Biochemist: The target is GDP-mannose mannosyl hydrolase from candidate-phyla bacteria, possibly a single domain: MNYKFCPKCAGKLEEKANHEGVIHPTCSKCGFVFYQNSKPTASPVILNDKDEVLLVKRAIEPHFGKWDLPGGFLENGEELIVGLKREAREELGVEIEPLGIISIFVDKYGYAKGDFFTFNVFVKSRLKSSKIKLDSENSDFGWFAKENVPWGDLAFANTTIALKTLYNLPGGREILG

The starting design is a 71-residue minibinder: GLTLIEANEPVDGLGVLMVKDDKGKEYMLYYDFATRRAQLLDLETEELYDVSLKDNPEIKKLIYDEFFKKR

In silico complex, binder last:
């Protein structure tokens, strides 16, 4: 799918090779080239002292009311670990200690007419503070032991894959495997 | 108020509406599905403005009608 008109100047789009020989929609009037790229996210897989994982209940679309891992989109120019910690503070009001990347994979995200691809990085993390203060995008949270994970009520396949990878269960997706 | 001239279906999570004001001045109205934010681009001056959808229900309705509702 492509735009009918240039999103910058409303001019006509044409298929044209850029300076690298790659064909992308290009505006014939202003020269704008539309590059489509997966949007990076950082998601902390936060564990407490009992090795329970923190899940949040979504209060926005998509998958309103389902359980999810916390996290969100990296901002322009933001380093992964900086964004990971920022999301933990914004969504949960907590400090975390990143321990290592669990999995990386591309998934589809969207709601209404606005689908796009995400590039998702899941980082095993230890909780470093105790009070949870949810933002408006989440209605609830819970600490789940491995045996209590609500597998049938998770918002995304990426959440399922990340948790299965954490627990070395079938269906996980290791970075170096 | 703003009136719709033409809509682009969202591509890569960005919806784009070409709109005009009561004096016929044209703008691009952007809705970013990743950030859930809206912006207006003044096509004459090329200035880009953040738009609070909470404070601008008429603009929110334009976005909603084109990208959230079936007609």
């Amino acid at each position: 799918m492509n735009y009918k008109f240039c999103p910058k100047c409303a001019g006509k789009l044409e298929e044209k090779a850029n300076h690298e020989g790659v064909i992308h929609p290009t505006c014939s009037k202003c020269g704008f080239v539309f590059y489509q790229n997966s949007k990076p996210t950082a998601s902390p897989v936060i564990l407490n002292d009992k090795d329970e994982v923190l899940l949040v209940k979504r209060a926005i679309e998509p998958h309103f009311g389902k359980w999810d891992l916390p996290g969100g989109f990296l901002e322009n120019g933001e380093e992964l670990i900086v964004g990971l910690k920022r999301e933990a503070r914004e969504e949960l009001g907590v400090e975390i200690e990143p321990l290592g990347i669990i999995s990386i994979f591309v998934d589809k995200y969207g709601y209404a007419k606005g689908d796009f691809f995400t590039f998702n990085v899941f980082v095993k993390s230890r909780l470093k503070s105790s009070k949870i203060k949810l933002d408006s995008e989440n209605s609830d949270f819970g600490w789940f032991a491995k045996e209590n994970v609500p597998w049938g009520d998770l918002a995304f396949a990426n959440t399922t894959i990340a948790l299965k990878t954490l627990y070395n269960l079938p269906g996980g997706r290791e970075i170096l495997g | 108020g703003l009136t719709l001239i033409e809509a682009n279906e969202p591509v890569d999570g960005l919806g784009v509406l070409m709109v005009k004001d009561d004096k016929g001045k044209e703008y691009m109205l952007y809705y970013d599905f990743a950030t859930r934010r809206a912006q207006l681009l003044d096509l004459e001056t090329e200035e880009l403005y953040d738009v609070s959808l909470k404070d601008n229900p008429e603009i929110k309705k334009l976005i909603y009608d084109e990208f959230f509702k079936k007609r």

How does it sit?

Structural biologist: All structures and binding outcomes here are computed, not measured. The binder's first three strands cover target Tyr3, Phe5 and Pro7, while a loop reaches target Phe34 and Gln36. Another loop and the helix meet the target's Tyr111 to Phe116 stretch.

Biochemist: Binder Val11, in a loop, touches target Met1, Asn2, Tyr3 and Phe34, while binder Glu46 has no steady partner. Should we expect V11M with E46Q to help?

Structural biologist: Yes, improvement is expected, and this becomes the current lead. Met11 lies against target Tyr3, Pro25, Phe34 and Gln36, and Gln46 grazes target Lys8. Methionine's reach may suit that largely nonpolar patch, but this round cannot separate the swaps.

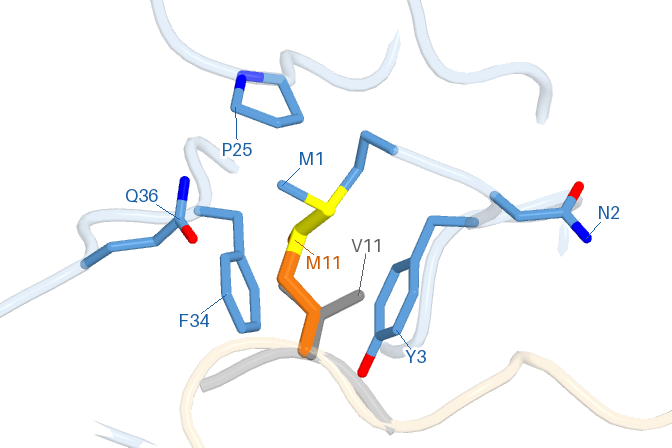
V11M near target Tyr3, Pro25, Phe34 and Gln36, with the old side chain gray, the new one orange and target residues blue. Only one of the repeated predictions is pictured each time, with dashes for its possible hydrogen bonds; the description keeps to bonds found in a majority of the models.

Biochemist: Next door, binder Asp12 touches target Phe34 and Gln36, hydrogen-bonds to Asn37 and Lys39, and pairs with that lysine's charge. What does D12N do to affinity?

Structural biologist: Predicted affinity holds, so the current lead stays. Asparagine loses target Lys39 but keeps the other partners, suggesting the charge is dispensable.

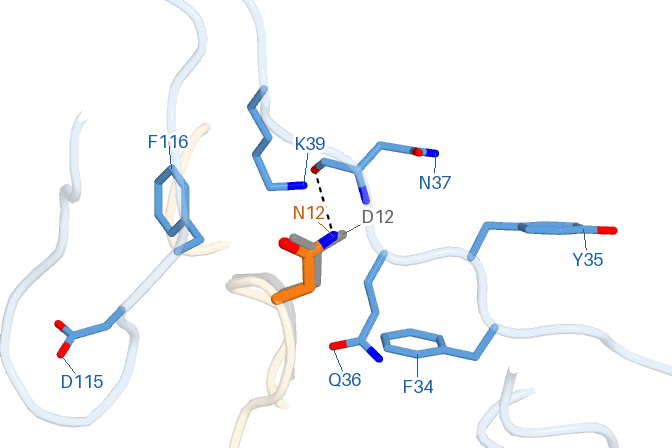
D12N beside target Phe34, Gln36, Asn37 and Lys39.

Biochemist: Binder Met28, on the third strand, covers target Phe5, Pro7 and Ala10. Is M28S likely to strengthen binding?

Structural biologist: No, it is predicted to be neutral and isn't kept. Serine hydrogen-bonds to the backbone of target Pro7, perhaps offsetting the lost packing.

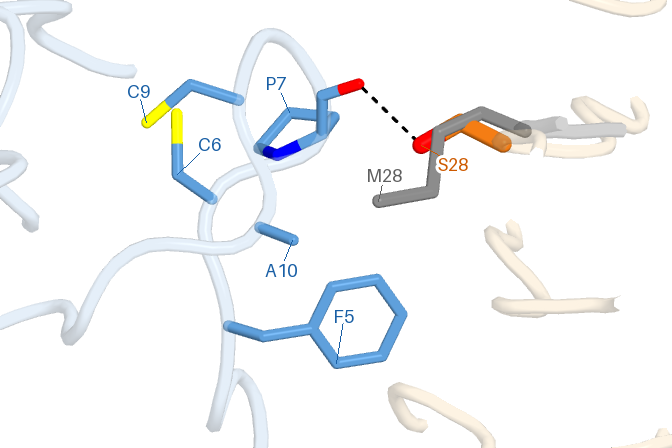
M28S beside target Phe5, Pro7 and Ala10.

Biochemist: Binder Asp12 pairs with target Lys39, and the helix's Phe68 rests on target Tyr111 and Ala112. True or false: D12E with F68Y strengthens binding.

Structural biologist: False; predicted binding is far weaker. Glu12 loses target Lys39, Tyr68 loses target Ala112, and binder Tyr31 no longer hydrogen-bonds to target Tyr111. Either larger side chain could be unsettling the fit.

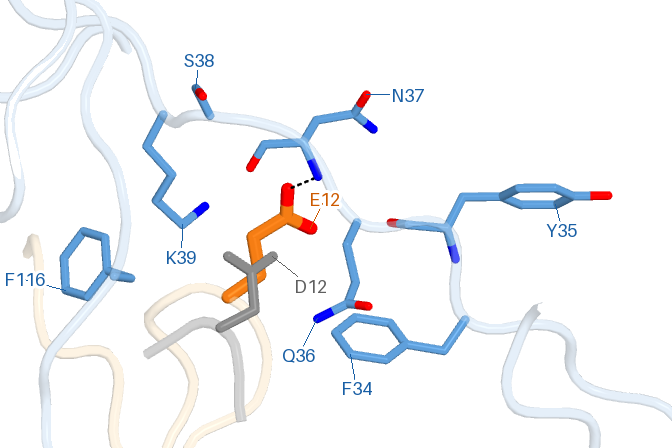
D12E beside target Phe34, Gln36, Asn37 and Lys39.

Biochemist: Binder Val16, on the second strand, sits against target Phe5 and Pro7. Should we expect V16A to improve things?

Structural biologist: No, expect a decline. Alanine only brushes those rings, probably leaving a hydrophobic gap.

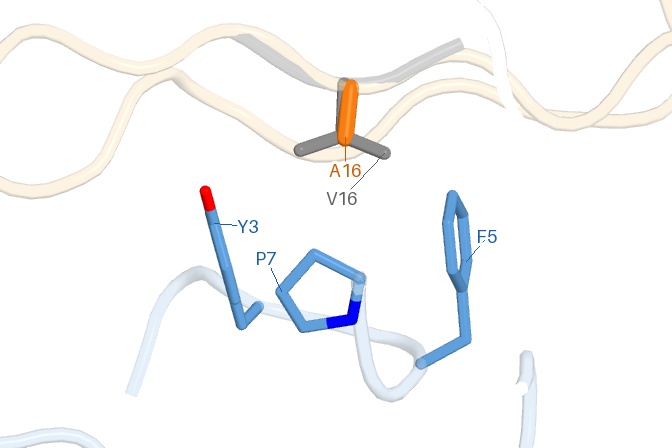
V16A beside target Tyr3, Phe5 and Pro7.

Biochemist: Binder Leu43, in a loop, touches target Cys9. What does L43V do to affinity?

Structural biologist: It raises predicted affinity and joins the current lead. Valine still touches target Cys9, and binder Glu9 regains a salt bridge to target Lys113 lost in the first round. The local contacts don't explain the gain.

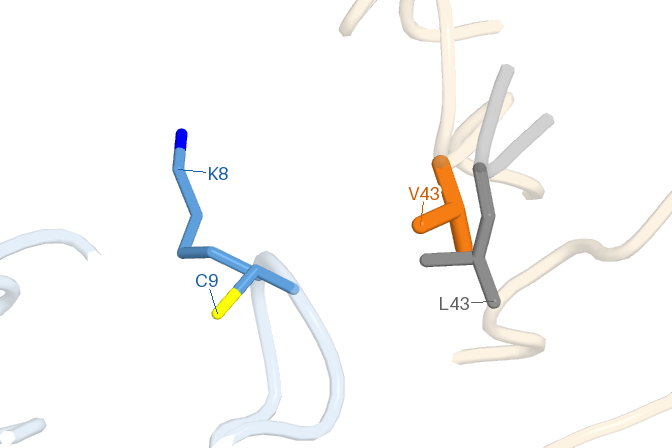
L43V beside target Lys8 and Cys9.

Biochemist: Binder Glu6, on the first strand, leans on target Phe5. Is E6D likely to strengthen binding?

Structural biologist: No, it models as neutral and isn't adopted. Aspartate keeps target Phe5 and adds a salt bridge to Lys4, which may barely repay the cost of displacing water.

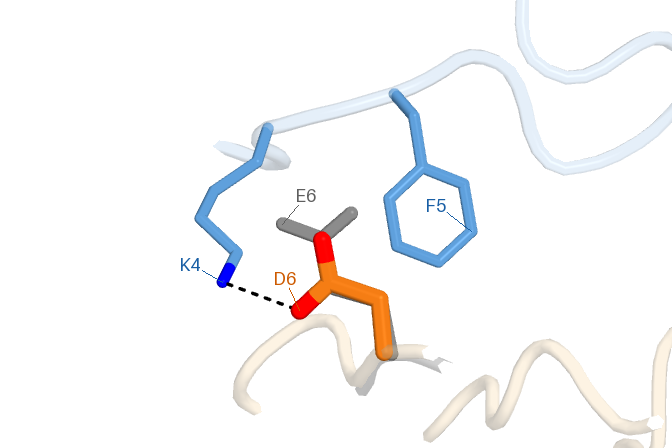
E6D beside target Lys4 and Phe5.

Biochemist: Binder Ala7 only skims target Lys4 and Phe5. True or false: A7K strengthens binding.

Structural biologist: False; computed binding is essentially unchanged, so alanine stays. The new lysine approaches the like charge of target Lys113, but may be flexible enough to limit repulsion.

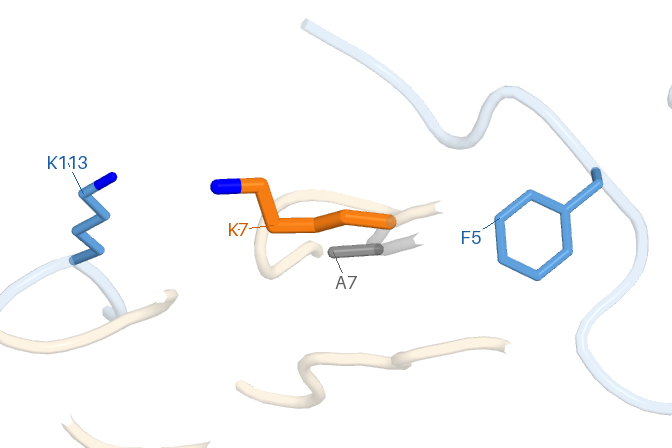
A7K beside target Phe5 and Lys113.

Biochemist: Binder Glu6 touches target Phe5, and the binder's loop residue Gly13 grazes target Asp115 and Phe116. Should we expect E6D with G13A to help?

Structural biologist: No, expect weaker binding. Asp6 again pairs with target Lys4, and Ala13 presses on target Lys39 and Phe116. Since E6D alone is neutral, G13A is implicated; the loop may need glycine's small size or backbone freedom.

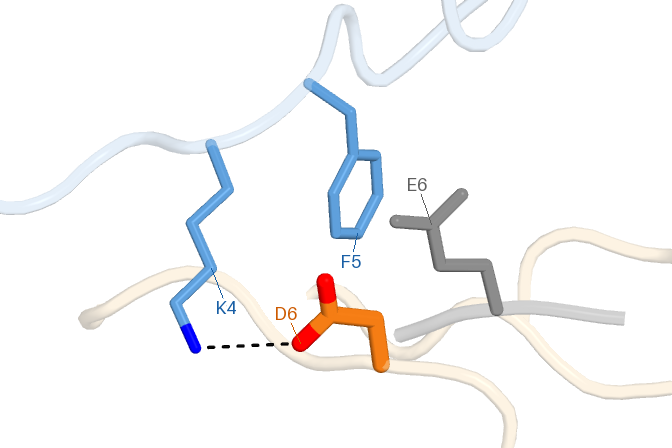
E6D with target Lys4 and Phe5.

Biochemist: Binder Met28 covers target Phe5, Pro7 and Ala10, while binder Ala34, in a loop, meets target Phe73 and Phe116. What do M28L and A34I do to affinity?

Structural biologist: They leave predicted affinity about level, and neither is kept. Leu28 adds target Lys8 and Ile34 adds target Lys39, but binder Met11 loses target Pro25 and binder Glu9 its salt bridge. Gains and losses may cancel.

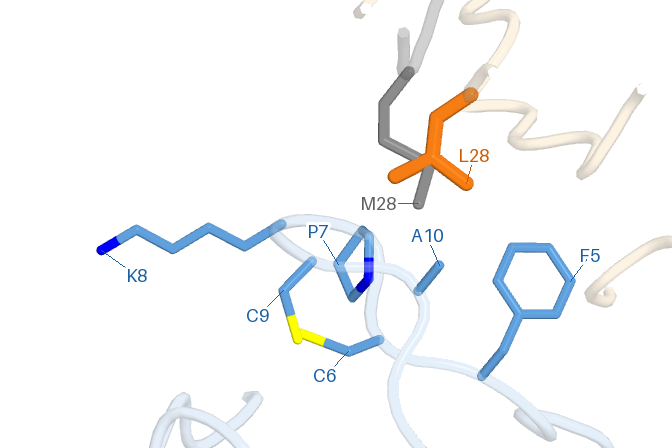
M28L beside target Phe5, Pro7, Lys8 and Ala10.

Biochemist: Binder Met11 contacts target Tyr3, Pro25, Phe34 and Gln36, and binder Ala34 contacts target Phe73 and Phe116. Is M11V with A34I likely to strengthen binding?

Structural biologist: No, predicted binding is far weaker, with no reliable pose to inspect. Isoleucine is tolerated alongside M28L, so suspicion falls on losing methionine. Yet the starting design docks with valine there, so the combination may matter.

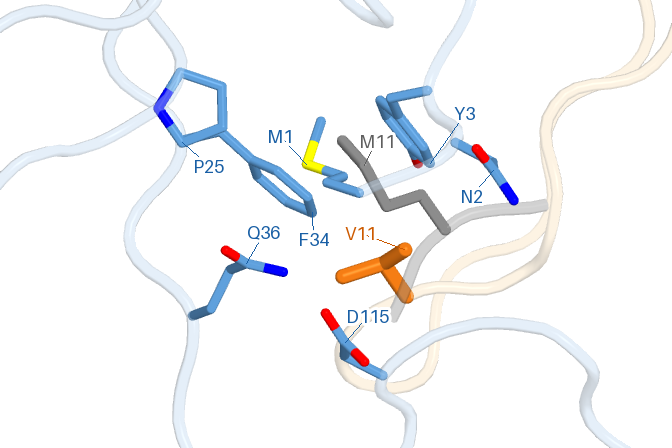
M11V beside target Tyr3, Pro25, Phe34 and Gln36.

Biochemist: Binder Val16 now touches target Tyr3, Phe5 and Pro7, and binder Ala34 still meets target Phe73 and Phe116. True or false: V16I with A34V strengthens binding.

Structural biologist: False; modelled binding weakens. Ile16 loses target Tyr3, while Val34 adds target Lys39. Taken with V16A, this suggests valine is the best-fitting size at binder position 16, though V16I isn't isolated.

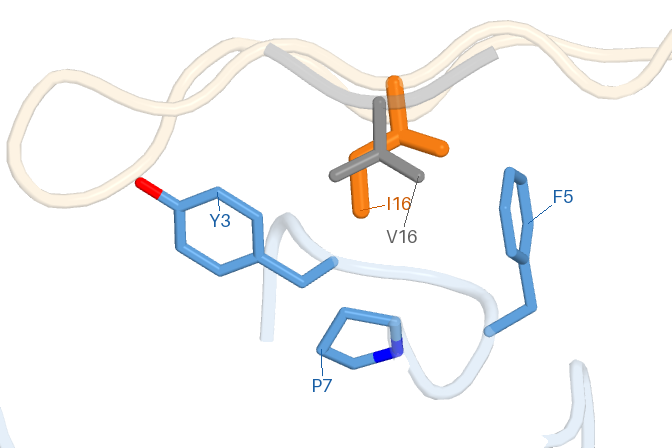
V16I beside target Tyr3, Phe5 and Pro7.

Biochemist: Binder Asp12 bonds to target Asn37 and Lys39, and the helix's Phe67 shares a backbone hydrogen bond with target Lys113. Should we expect improvement from D12T with F67T?

Structural biologist: No, expect a large decline. Thr12 keeps only its packing against target Phe34 and Gln36, and Thr67 scarcely reaches target Ala112 and Lys113. Lost hydrogen bonds at either site could be responsible.

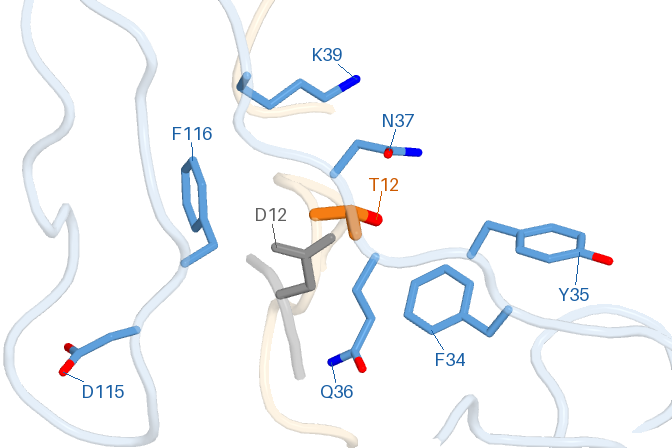
D12T beside target Phe34, Gln36, Asn37 and Lys39.

Biochemist: Binder Asn8 touches target Tyr3 and Phe5 and hydrogen-bonds to the backbone of Lys4 and Phe5. Binder Phe33 nestles against target Tyr111, Gly114 and Phe116. What do N8L and F33L do to affinity?

Structural biologist: They sharply reduce predicted affinity, leaving no trustworthy placement. Leucine can supply neither asparagine's side-chain hydrogen bonds nor phenylalanine's aromatic face, and either loss might explain it.

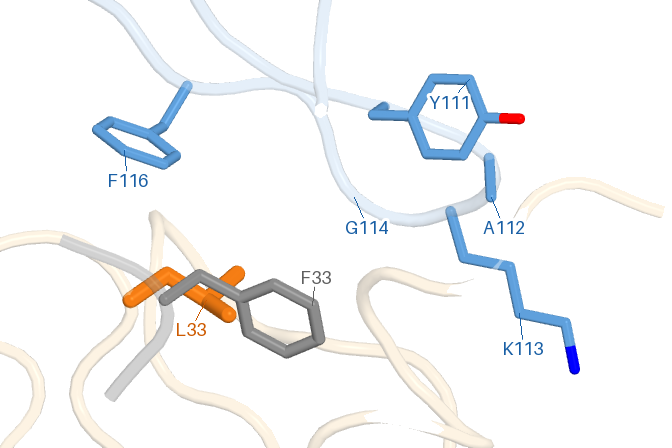
F33L beside target Tyr111, Gly114 and Phe116.

Biochemist: On the binder's strands, Tyr30 and Gln46 hydrogen-bond to the backbones of target Pro7 and Lys8, respectively. Is Y30L with Q46E likely to strengthen binding?

Structural biologist: No, it is predicted to weaken it. Leu30 still rests on target Pro7 and Glu46 touches target Cys9, but those hydrogen bonds vanish. This target loop probably prefers donors, though the blame can't be divided.

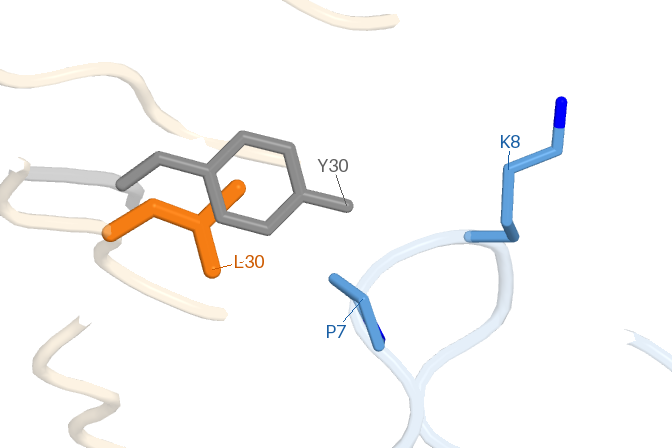
Y30L beside target Pro7 and Lys8.

Biochemist: Binder Glu6 touches target Phe5, and binder Phe68 covers target Tyr111 and Ala112. True or false: E6R with F68E strengthens binding.

Structural biologist: False; computed binding gets weaker. Arg6 adds a hydrogen bond to target Ala10's backbone, but Glu68 loses target Tyr111. Lost aromatic packing is one plausible cause, and reduced contact with target Tyr3 is another.

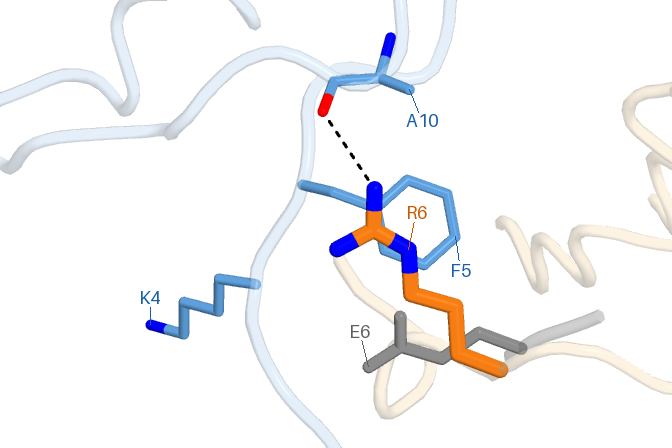
E6R beside target Lys4, Phe5 and Ala10.

Biochemist: With binder Met28 on target Phe5, Pro7 and Ala10, and binder Phe68 on target Tyr111 and Ala112, should we expect M28E with F68L to help?

Structural biologist: No, expect a steep decline, with the pose too uncertain to show contacts. A charge on a nonpolar patch could be costly, as could removing the aromatic ring.

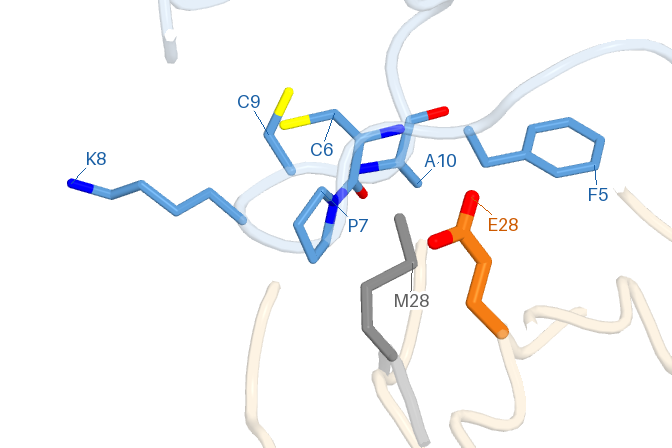
M28E beside target Phe5, Pro7 and Ala10.

Biochemist: Binder Gln46 and Phe67 bond to the backbones of target Lys8 and Lys113, respectively. What do Q46V and F67Q do to affinity?

Structural biologist: They greatly reduce predicted affinity. Val46 has no lasting contact and binder Leu41 loses target Lys8, while Gln67 keeps its backbone bond. That hardly explains so large a drop; phenylalanine might also support the binder's own fold.

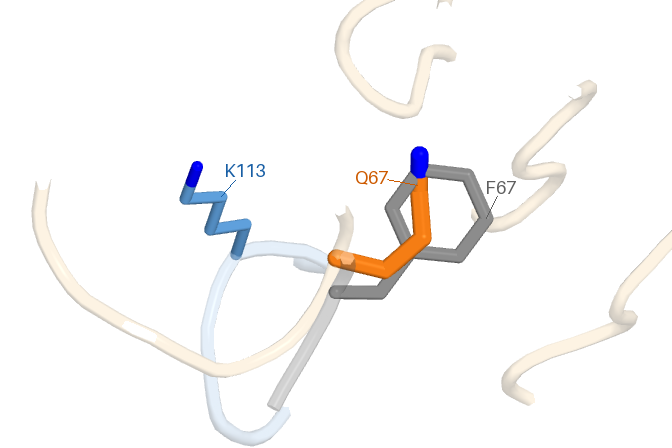
F67Q beside target Lys113.

Biochemist: Which design comes out best?

Structural biologist: The current lead, carrying V11M, L43V and E46Q, is predicted to bind far better than the start, with a confidently modelled interface: GLTLIEANEPMDGLGVLMVKDDKGKEYMLYYDFATRRAQLLDVETQELYDVSLKDNPEIKKLIYDEFFKKR

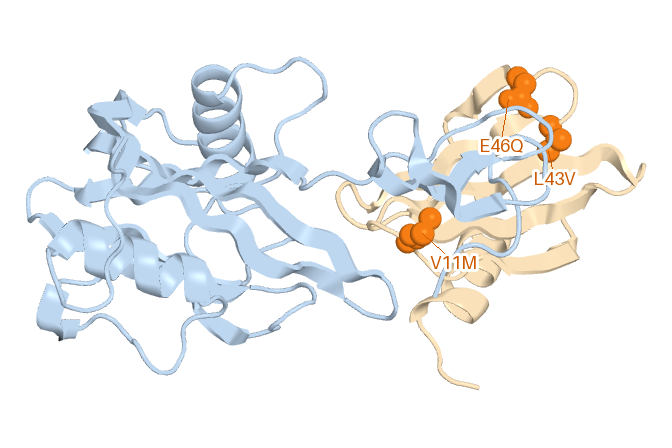
The final complex, with the target pale blue, the binder pale orange and side chains that differ from the start as orange spheres.

Biochemist: So what does this target want from a binder?

Structural biologist: The predictions favor a long nonpolar methionine at binder position 11, reaching target Tyr3, Pro25 and Phe34, and compact valines at 16 and 43. They favor side chains that hydrogen-bond to the target's backbone: binder Asn8, Tyr30, Gln46, and aspartate or asparagine at 12. Around the target's Tyr111 to Phe116 stretch, they favor keeping binder Phe33, Phe67 and Phe68. Many of these preferences rest on paired swaps, so they remain tentative.

Extra charge pairing at binder position 6 brings no predicted gain, and position 28 tolerates serine or leucine, though glutamate is suspect. The predictions argue against trimming binder Val16 or enlarging Gly13 and, less certainly, against isoleucine at 16 and glutamate or threonine at 12.